# Changing an antibody's loops against a bacterial TusA family sulfurtransferase

The starting design is an antibody Fv set against a bacterial sulfurtransferase of the TusA family. All structures and binding outcomes here come from computer prediction, and none has been measured.

Target: MTGKTAFDREVDCYGLWCPMPIVKASEEMTRMEAGSVLKIISTDSAAEEDFRAWSRKTGNAFLECTRDGELLEIYIRKGA

Starting design: VH: EVQLEESGPELVRPGTSVKISCKASGYTSSLPIIGWVKQRPGHGFEWIGDILMEFDLITNNEKFRGKAILTADTSSSTAYMQLSSLTSEDSAVYFCARRLTASDKTEYWGQGTSVTVSS VL: DIVLTQAAFSNPVTLGASASISCRSSKSYNPSLPYTYLYWYLQKPGQSPQLLIYQVSNRASGAPDRFSGSGSGTDFTLRISRVEAEDVGVYYCAQQDSRTLTFGGGTKLEIK

Predicted starting complex, target first:
């Protein structure tokens, strides 16, 4: 059994800088059910901080950020 | 067409605060980002910060931390910048801009607000 | 911190000639990434800046097609074909690096 976080949708923010990952994730979230998990792929070193702040403001749950080199994988559960 | 209108010129005394408004009208993208820049002769442009208005998410230039406070009122499509503890170095023209989006492929800039700090 | 270096003045140009304006960045963009966030702005006398070029070479909506951008490594160029009198002003490059936006010092275009 792996420890990888399951997800329902993915948004590719490779090469995008703040605040564009937030904008794309917000748009994708409009198409998701509450409780679903969005995975964000980012190369912006500030993205984790942005998504933590965004999740607090929007009532979404920040689950995890993993890093492999410059690549970030961020997992957020859509709230109600 | 998107238009940004800034509040009028300010003549203020040192040590006080001033609040500049930037009202967006016309069609805009669903998640507007408003940036603020300072222009002084001989210093070019200095970026102050951006606000993603719908979420009140702010990114500040470290140089302006504590000097400039960015806020927004989405119901009136207005962004605000408050400058505190004014000195003569704060005398400048301040611009707001709706930052580039993929859908618009351009930026919209306000007309600039002149702030003059005099003793 | 990124520093963008521009000469303060271009060589004066005659109307209808071509002009080039250079911008040197202290930080090389990463060629492995799909985007380089380098912009060109024009500020005409007494006016607000207007965006001409985004991401090195893409013309902004409403920018005349005589403006083009190019660049590699740390060196970027704005080219103006067929310079017109209305092109007089100061040209700024700007670069975004994650959370930070930095402007060059500006290059004044003069017509002789």
């Amino acid at each position: 059994m792996t420890g990888k976080t399951a997800f329902d949708r993915e948004v590719d923010c490779y090469g995008l800088w703040c605040p564009m990952p937030i904008v794309k994730a917000s748009e994708e979230m409009t198409r998701m059910e509450a409780g679903s998990v969005l995975k964000i792929i980012s190369t912006d070193s500030a993205a984790e901080e942005d998504f933590r702040a965004w999740s607090r403001k929007t009532g979404n749950a920040f689950l995890e950020c993993t890093r492999d080199g410059e690549l970030l994988e961020i997992y957020i559960r859509k709230g109600a | 067409e998107v238009q940004l209108e800034e509040s009028g010129p300010e003549l203020v005394r040192p040590g006080t605060s001033v609040k500049i408004s930037c009202k967006a009208s016309g069609y805009t993208s669903s998640l507007p980002i408003i940036g603020w820049v300072k222009q002084r002769p001989g210093h070019g442009f200095e970026w102050i910060g951006d606000i993603l208005m719908e979420f009140d998410l702010i990114t500040n230039n470290e140089k302006f931390r504590g000097k400039a406070i960015l806020t927004a009122d989405t119901s009136s499509s207005t962004a605000y910048m408050q400058l505190s503890s004014l000195t003569s170095e704060d005398s400048a023209v301040y611009f707001c801009a709706r930052r580039l989006t993929a859908s618009d492929k351009t930026e919209y800039w306000g007309q600039g607000t002149s702030v003059t700090v005099s003793s | 911190d990124i520093v963008l270096t521009q000469a303060a003045f271009s060589n004066p140009v005659t109307l209808g000639a071509s002009a080039s304006i250079s911008c040197r960045s202290s930080k090389s963009y990463n060629p492995s990434l799909p985007y380089t966030y380098l912009y060109w702005y024009l500020q005409k006398p007494g006016q607000s800046p207007q965006l001409l070029i985004y991401q090195v070479s893409n013309r902004a909506s409403g920018a005349p097609d005589r403006f083009s951008g190019s660049g590699s490594g740390t060196d970027f160029t704005l080219r103006i074909s067929r310079v017109e009198a209305e092109d007089v002003g100061v040209y700024y490059c700007a670069q975004q690096d994650s959370r930070t936006l930095t402007f060059g010092g500006g290059t004044k275009l003069e017509i002789k």

HC and LC mark the antibody's heavy and light chains, each numbered sequentially rather than by an antibody scheme. Residues without either prefix belong to the target.

The light chain lies mainly over the target loop from Y14 to P19. LC L33, LC P34, LC Y35 and LC Y37 in CDR-L1 cover Y14 to W17, while CDR-L3 reaches W17, C18 and nearby acidic residues. The heavy chain meets P19 and a largely helical surface, with HC L31 against V23, and HC F55 and HC L57 around W54.

## 1. HC L31->Y / LC P34->W

These changes, in CDR-H1 and CDR-L1, lower predicted affinity. The leucine packed on target V23 and the proline on Y14 and G15, but the variant cannot be placed reliably. The large rings may crowd the interface, though their separate effects are unknown.

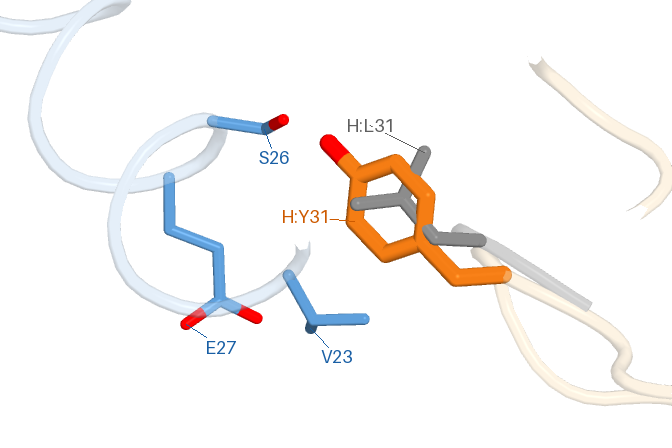
HC L31->Y is shown near target V23, S26 and E27, with the old side chain gray, the new one orange and target residues blue. Each close-up shows one of several predicted models, with close polar atoms joined by dashes; the text goes by what most predictions agree on, which may be fewer bonds.

## 2. LC Y35->P

Predicted affinity is much lower with proline at this CDR-L1 position. The tyrosine rested on target G15 and L16, and no dependable pose emerges without it. Proline offers little of that broad surface and may also distort the loop.

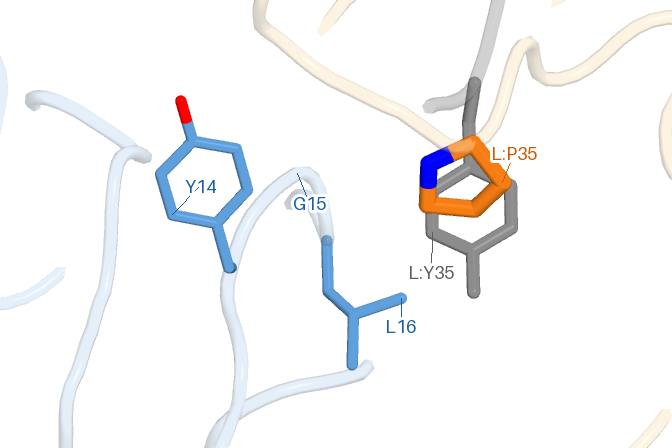
LC Y35->P is shown with target Y14, G15 and L16.

## 3. LC Y35->L

Leucine also gives far lower predicted affinity and an uncertain placement. Hydrophobicity alone seems insufficient over target G15 and L16. A flat ring may fit against the exposed glycine backbone in a way a branched chain cannot.

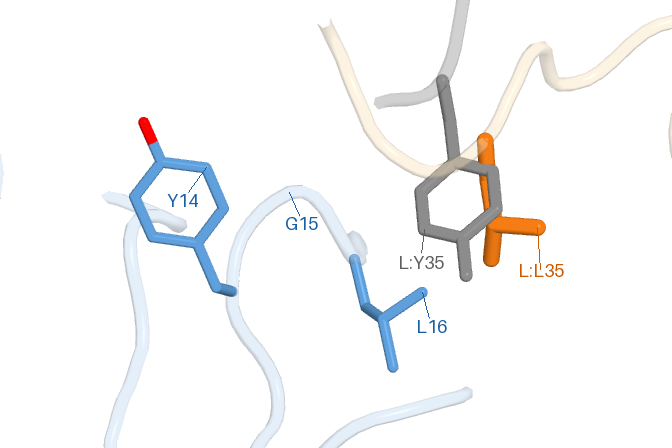
LC Y35->L appears beside target Y14, G15 and L16.

## 4. LC D97->F

This CDR-L3 change raises predicted affinity, and the variant becomes the best design so far. The aspartate only grazed target W17, and the phenylalanine makes no consistent target contact, so contacts do not explain the gain. Removing a negative charge or settling the loop might contribute.

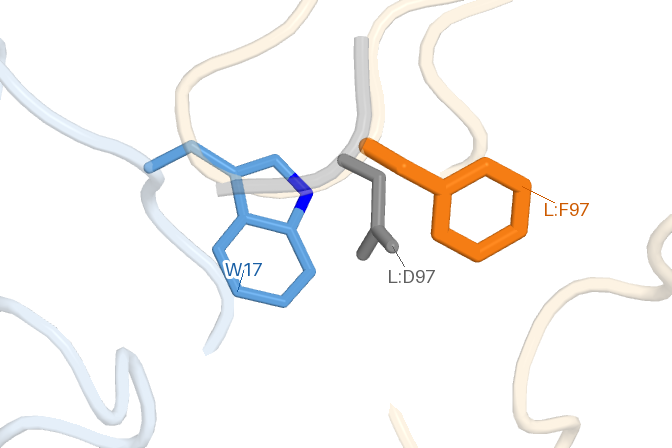
LC D97->F is drawn with target W17.

## 5. LC S32->N

Predicted affinity is essentially unchanged, and serine stays. Both small polar residues merely brush target Y14 from CDR-L1, which suggests a peripheral position.

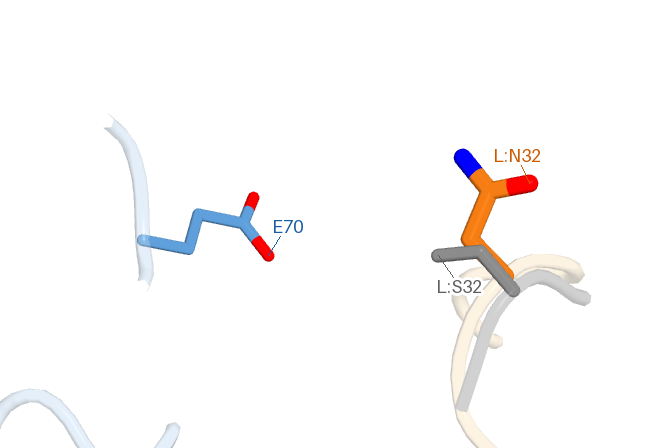
LC S32->N is shown with target E70.

## 6. LC P34->Y

Tyrosine here leaves predicted affinity much lower. The proline sat against target Y14 and G15, whereas the variant finds no reliable pose. Proline's compact ring restrains the backbone, so it may both fit this spot and hold CDR-L1 in shape.

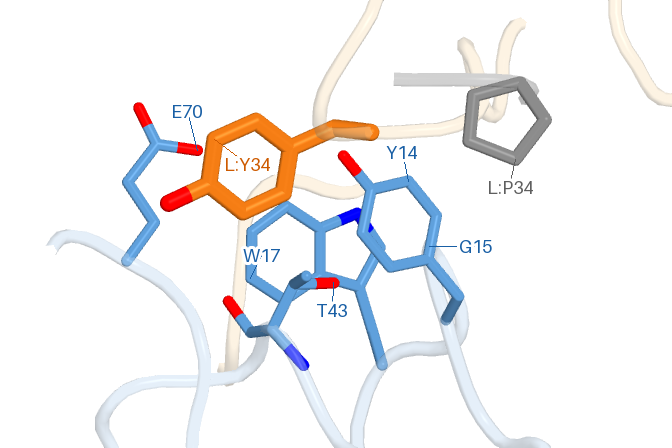
LC P34->Y is laid onto the earlier design's pose, near target Y14, G15, W17, T43 and E70.

## 7. LC R99->W

The result of this CDR-L3 change is far lower predicted affinity. In the best design so far, the arginine packs on target C18 and A46 and forms a salt bridge with D50. With tryptophan the placement becomes uncertain, perhaps because a rigid, neutral ring cannot replace a flexible, positive chain beside an acidic surface.

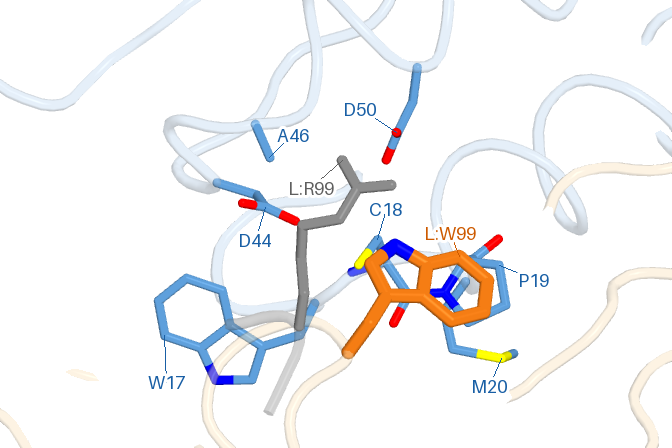
LC R99->W is overlaid on the earlier design's pose, among target W17, C18, A46 and D50.

## 8. HC L57->M

Predicted affinity is higher with methionine at this CDR-H2 position, and the change is carried forward. In the preceding best design, leucine packs on target I22 and W54. Methionine keeps both and also reaches D50 and K57, so its longer, unbranched chain probably follows the helical surface more closely.

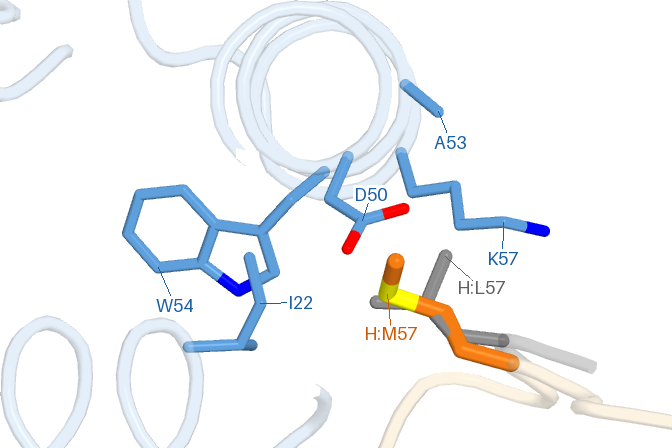
HC L57->M is shown with target I22, D50, A53, W54 and K57.

## 9. HC F55->Y

This CDR-H2 change makes no clear difference to predicted affinity and is not kept. Either ring packs on target I22, S26, W54 and T58. Tyrosine adds a hydrogen bond to S26 and a backbone hydrogen bond with K57, but such bonds may only repay the cost of displacing water.

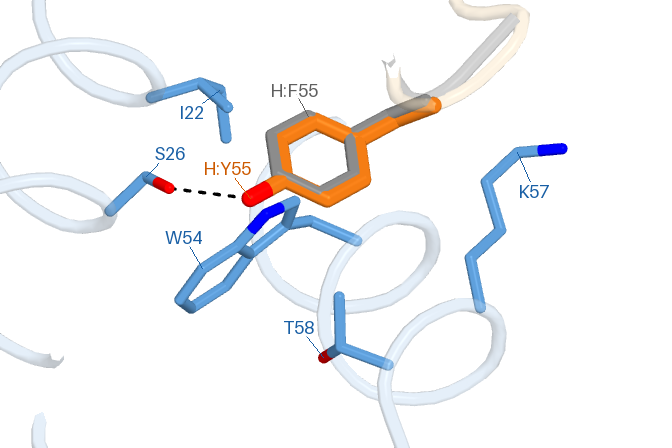
HC F55->Y appears among target I22, S26, W54, K57 and T58.

## 10. LC L33->V / LC Y37->E

Together, these CDR-L1 changes give much lower predicted affinity. The leucine packed on target Y14 and T43, but the shorter valine holds no regular contact. Glutamate still lies against W17 but loses the tyrosine's hydrogen bond to the G15 backbone, and it puts a charge beside a nonpolar ring. HC I33 gains packing on V23, evidently too little to compensate. Either change could account for the loss.

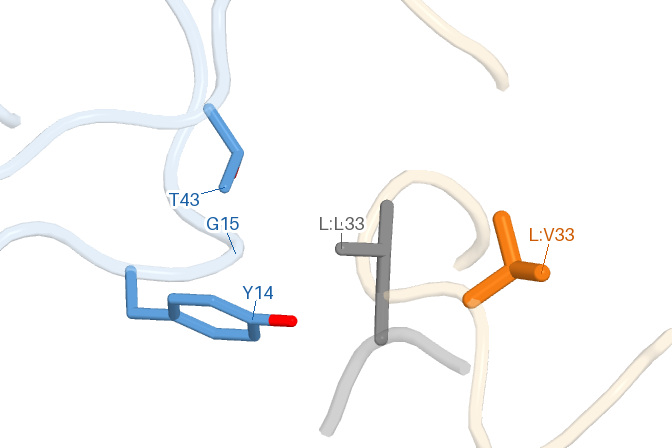
LC L33->V is drawn with target Y14, G15 and T43.

## 11. LC L33->S

With serine here, predicted affinity is far lower. Leucine's packing on target Y14 and T43 gives way to a faint touch on Y14 and G15. This single change suggests that the position needs nonpolar reach, and that valine may have been too short as well.

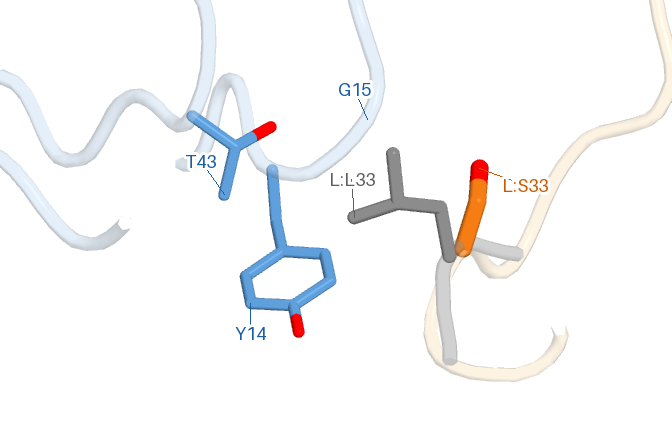
LC L33->S is shown beside target Y14, G15 and T43.

## 12. LC P34->E

Glutamate makes predicted affinity much lower. In place of proline's packing on target Y14 and G15, a negative charge sits near D12, where repulsion is likely. The whole pose shifts: HC F55 leaves I22 and S26 and meets K57, HC M57 loses K57, and HC I33 picks up M20 and V23. A change in one loop can thus disturb the other chain's fit.

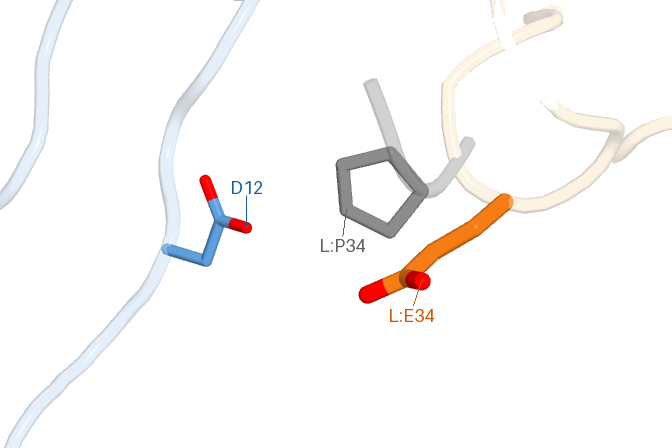
LC P34->E is shown near target D12, with the old binder laid onto the new pose.

## 13. LC Y37->F / LC S98->K

Predicted affinity is higher for this pair, in CDR-L1 and CDR-L3, and both changes join the best design so far. Phenylalanine keeps the packing on target W17 while giving up the hydrogen bond to the G15 backbone. The serine by now only skimmed W17, whereas lysine packs against it, as a long, positively tipped chain can against an indole ring. Neither change can be credited alone, but the G15 bond appears dispensable in this combination.

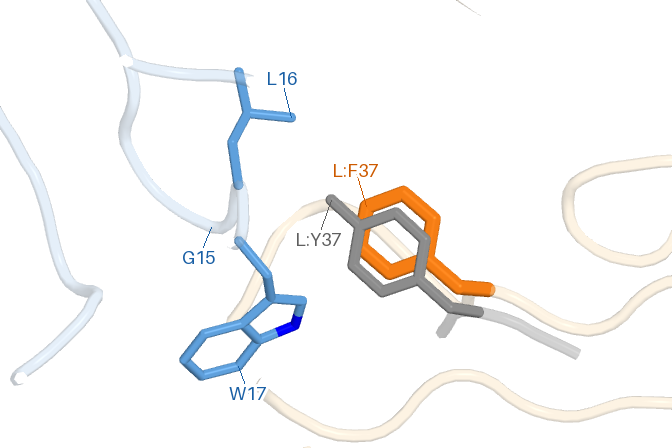
LC Y37->F is drawn with target G15, L16 and W17.

## 14. HC F55->Y

In the updated design, tyrosine again leaves predicted affinity about level, so phenylalanine remains. Packing on target I22, S26, W54 and T58 persists. A hydrogen bond to S26 appears, while the backbone bond with K57, now present with phenylalanine, is lost.

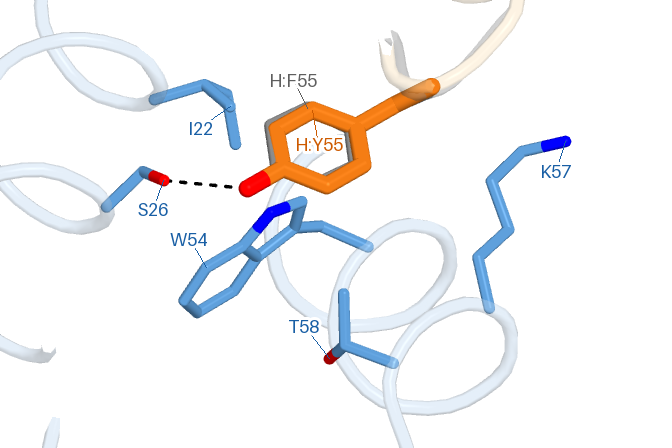
HC F55->Y is shown with target I22, S26, W54, K57 and T58.

## 15. HC L31->Q / LC P34->Q

The glutamine pair has lower predicted affinity. HC Q31 only brushes target V23, S26 and E27, where leucine packed on V23. LC Q34 keeps no stable contact in place of proline's with Y14 and G15, and neighboring LC L33 loses Y14. That fits a role for proline in shaping the loop, although the heavy chain change may share the cost.

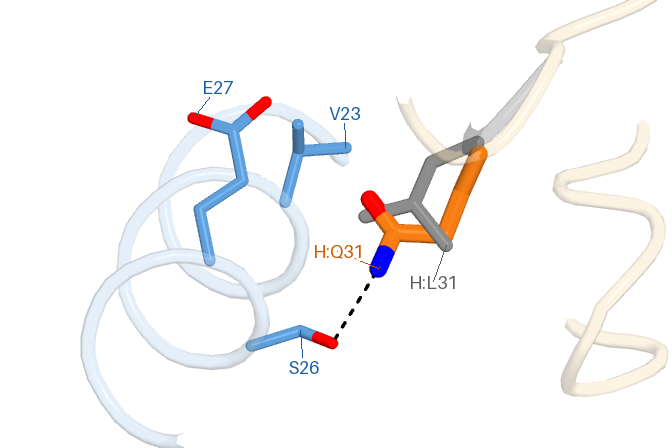
HC L31->Q appears near target V23, S26 and E27.

## 16. LC Y35->W

Predicted affinity is far lower with tryptophan. Like tyrosine, it packs on target G15 and L16, and LC F37 gains contact with L16, but LC P34 comes away from G15. The contacts explain so large a loss only partly. Taken with proline and leucine, the result suggests that tyrosine's particular size and shape matter.

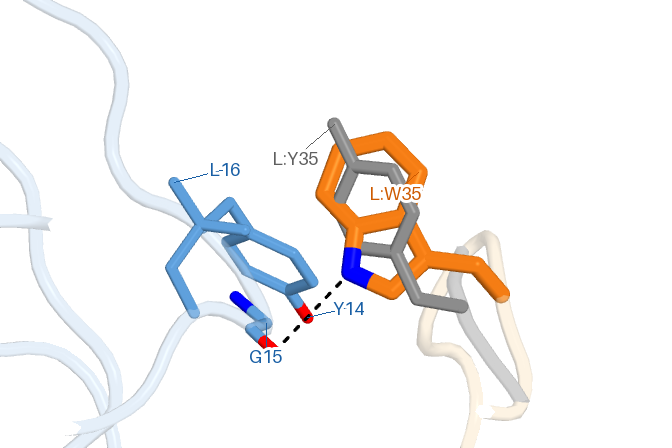
LC Y35->W is drawn beside target Y14, G15 and L16.

## 17. HC T59->V

Valine at this CDR-H2 position barely moves predicted affinity and is not adopted. Replacing threonine's hydroxyl with a methyl group turns a glancing contact with target C18 into packing, but the added surface is probably too small to matter.

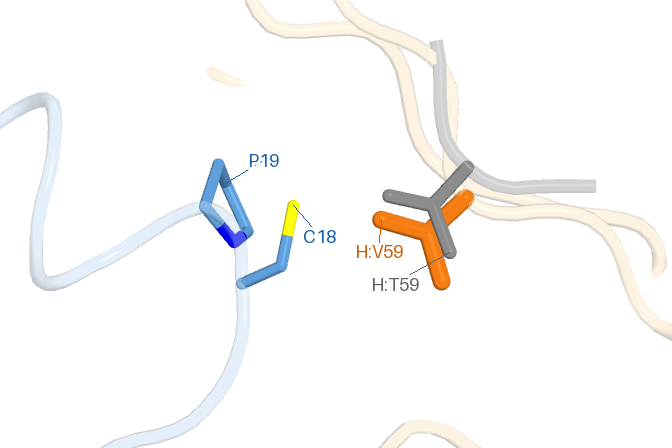
HC T59->V is shown with target C18 and P19.

## 18. HC F55->Y / LC L101->F

Predicted affinity stays about the same, and neither change is kept. HC Y55 preserves the packing on target I22, S26, W54 and T58 and the backbone bond with K57, and adds a hydrogen bond to S26. At LC 101 in CDR-L3, neither leucine nor phenylalanine engages the target steadily.

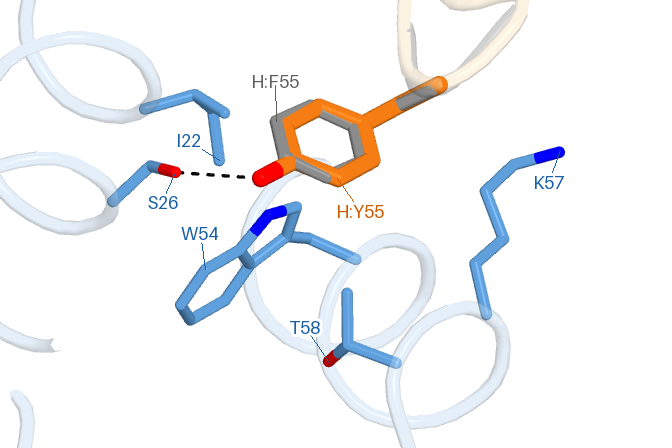
HC F55->Y is drawn among target I22, S26, W54, K57 and T58.

## The resulting design

The best design overall is variant 13, carrying HC L57->M / LC Y37->F / LC D97->F / LC S98->K. Its predicted affinity is much higher than that of the starting design, and its interface is modelled with moderate confidence.

Final design: VH: EVQLEESGPELVRPGTSVKISCKASGYTSSLPIIGWVKQRPGHGFEWIGDILMEFDMITNNEKFRGKAILTADTSSSTAYMQLSSLTSEDSAVYFCARRLTASDKTEYWGQGTSVTVSS VL: DIVLTQAAFSNPVTLGASASISCRSSKSYNPSLPYTFLYWYLQKPGQSPQLLIYQVSNRASGAPDRFSGSGSGTDFTLRISRVEAEDVGVYYCAQQFKRTLTFGGGTKLEIK

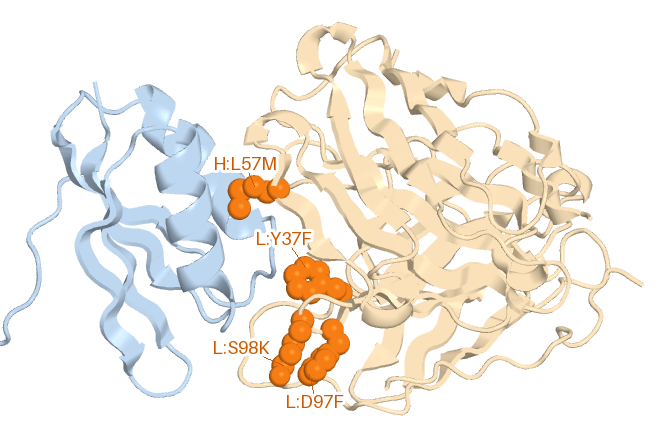
The whole final complex shows the target in pale blue, the binder in pale orange and the side chains that differ from the start as orange spheres.

## What this target wants from a binder

Over target Y14 to L16, the predictions favor a closely fitted CDR-L1: leucine's nonpolar reach at LC 33, proline at LC 34 and tyrosine at LC 35. Beside target W17, they favor phenylalanine at LC 37 together with lysine at LC 98. Phenylalanine is preferred to aspartate at LC 97, for reasons the contacts do not reveal. Arginine is preferred to tryptophan at LC 99, although in the final model it packs on C18 without its earlier salt bridges.

Across target P19, I22, V23 and W54, the favored design presents nonpolar side chains: HC L31, HC I33, HC L52, either phenylalanine or tyrosine at HC 55, and a flexible methionine at HC 57. An extra hydrogen bond to target S26 brings no clear predicted benefit.

The predictions argue against shortening LC L33, replacing LC P34 or LC Y35, and placing a negative charge near target D12.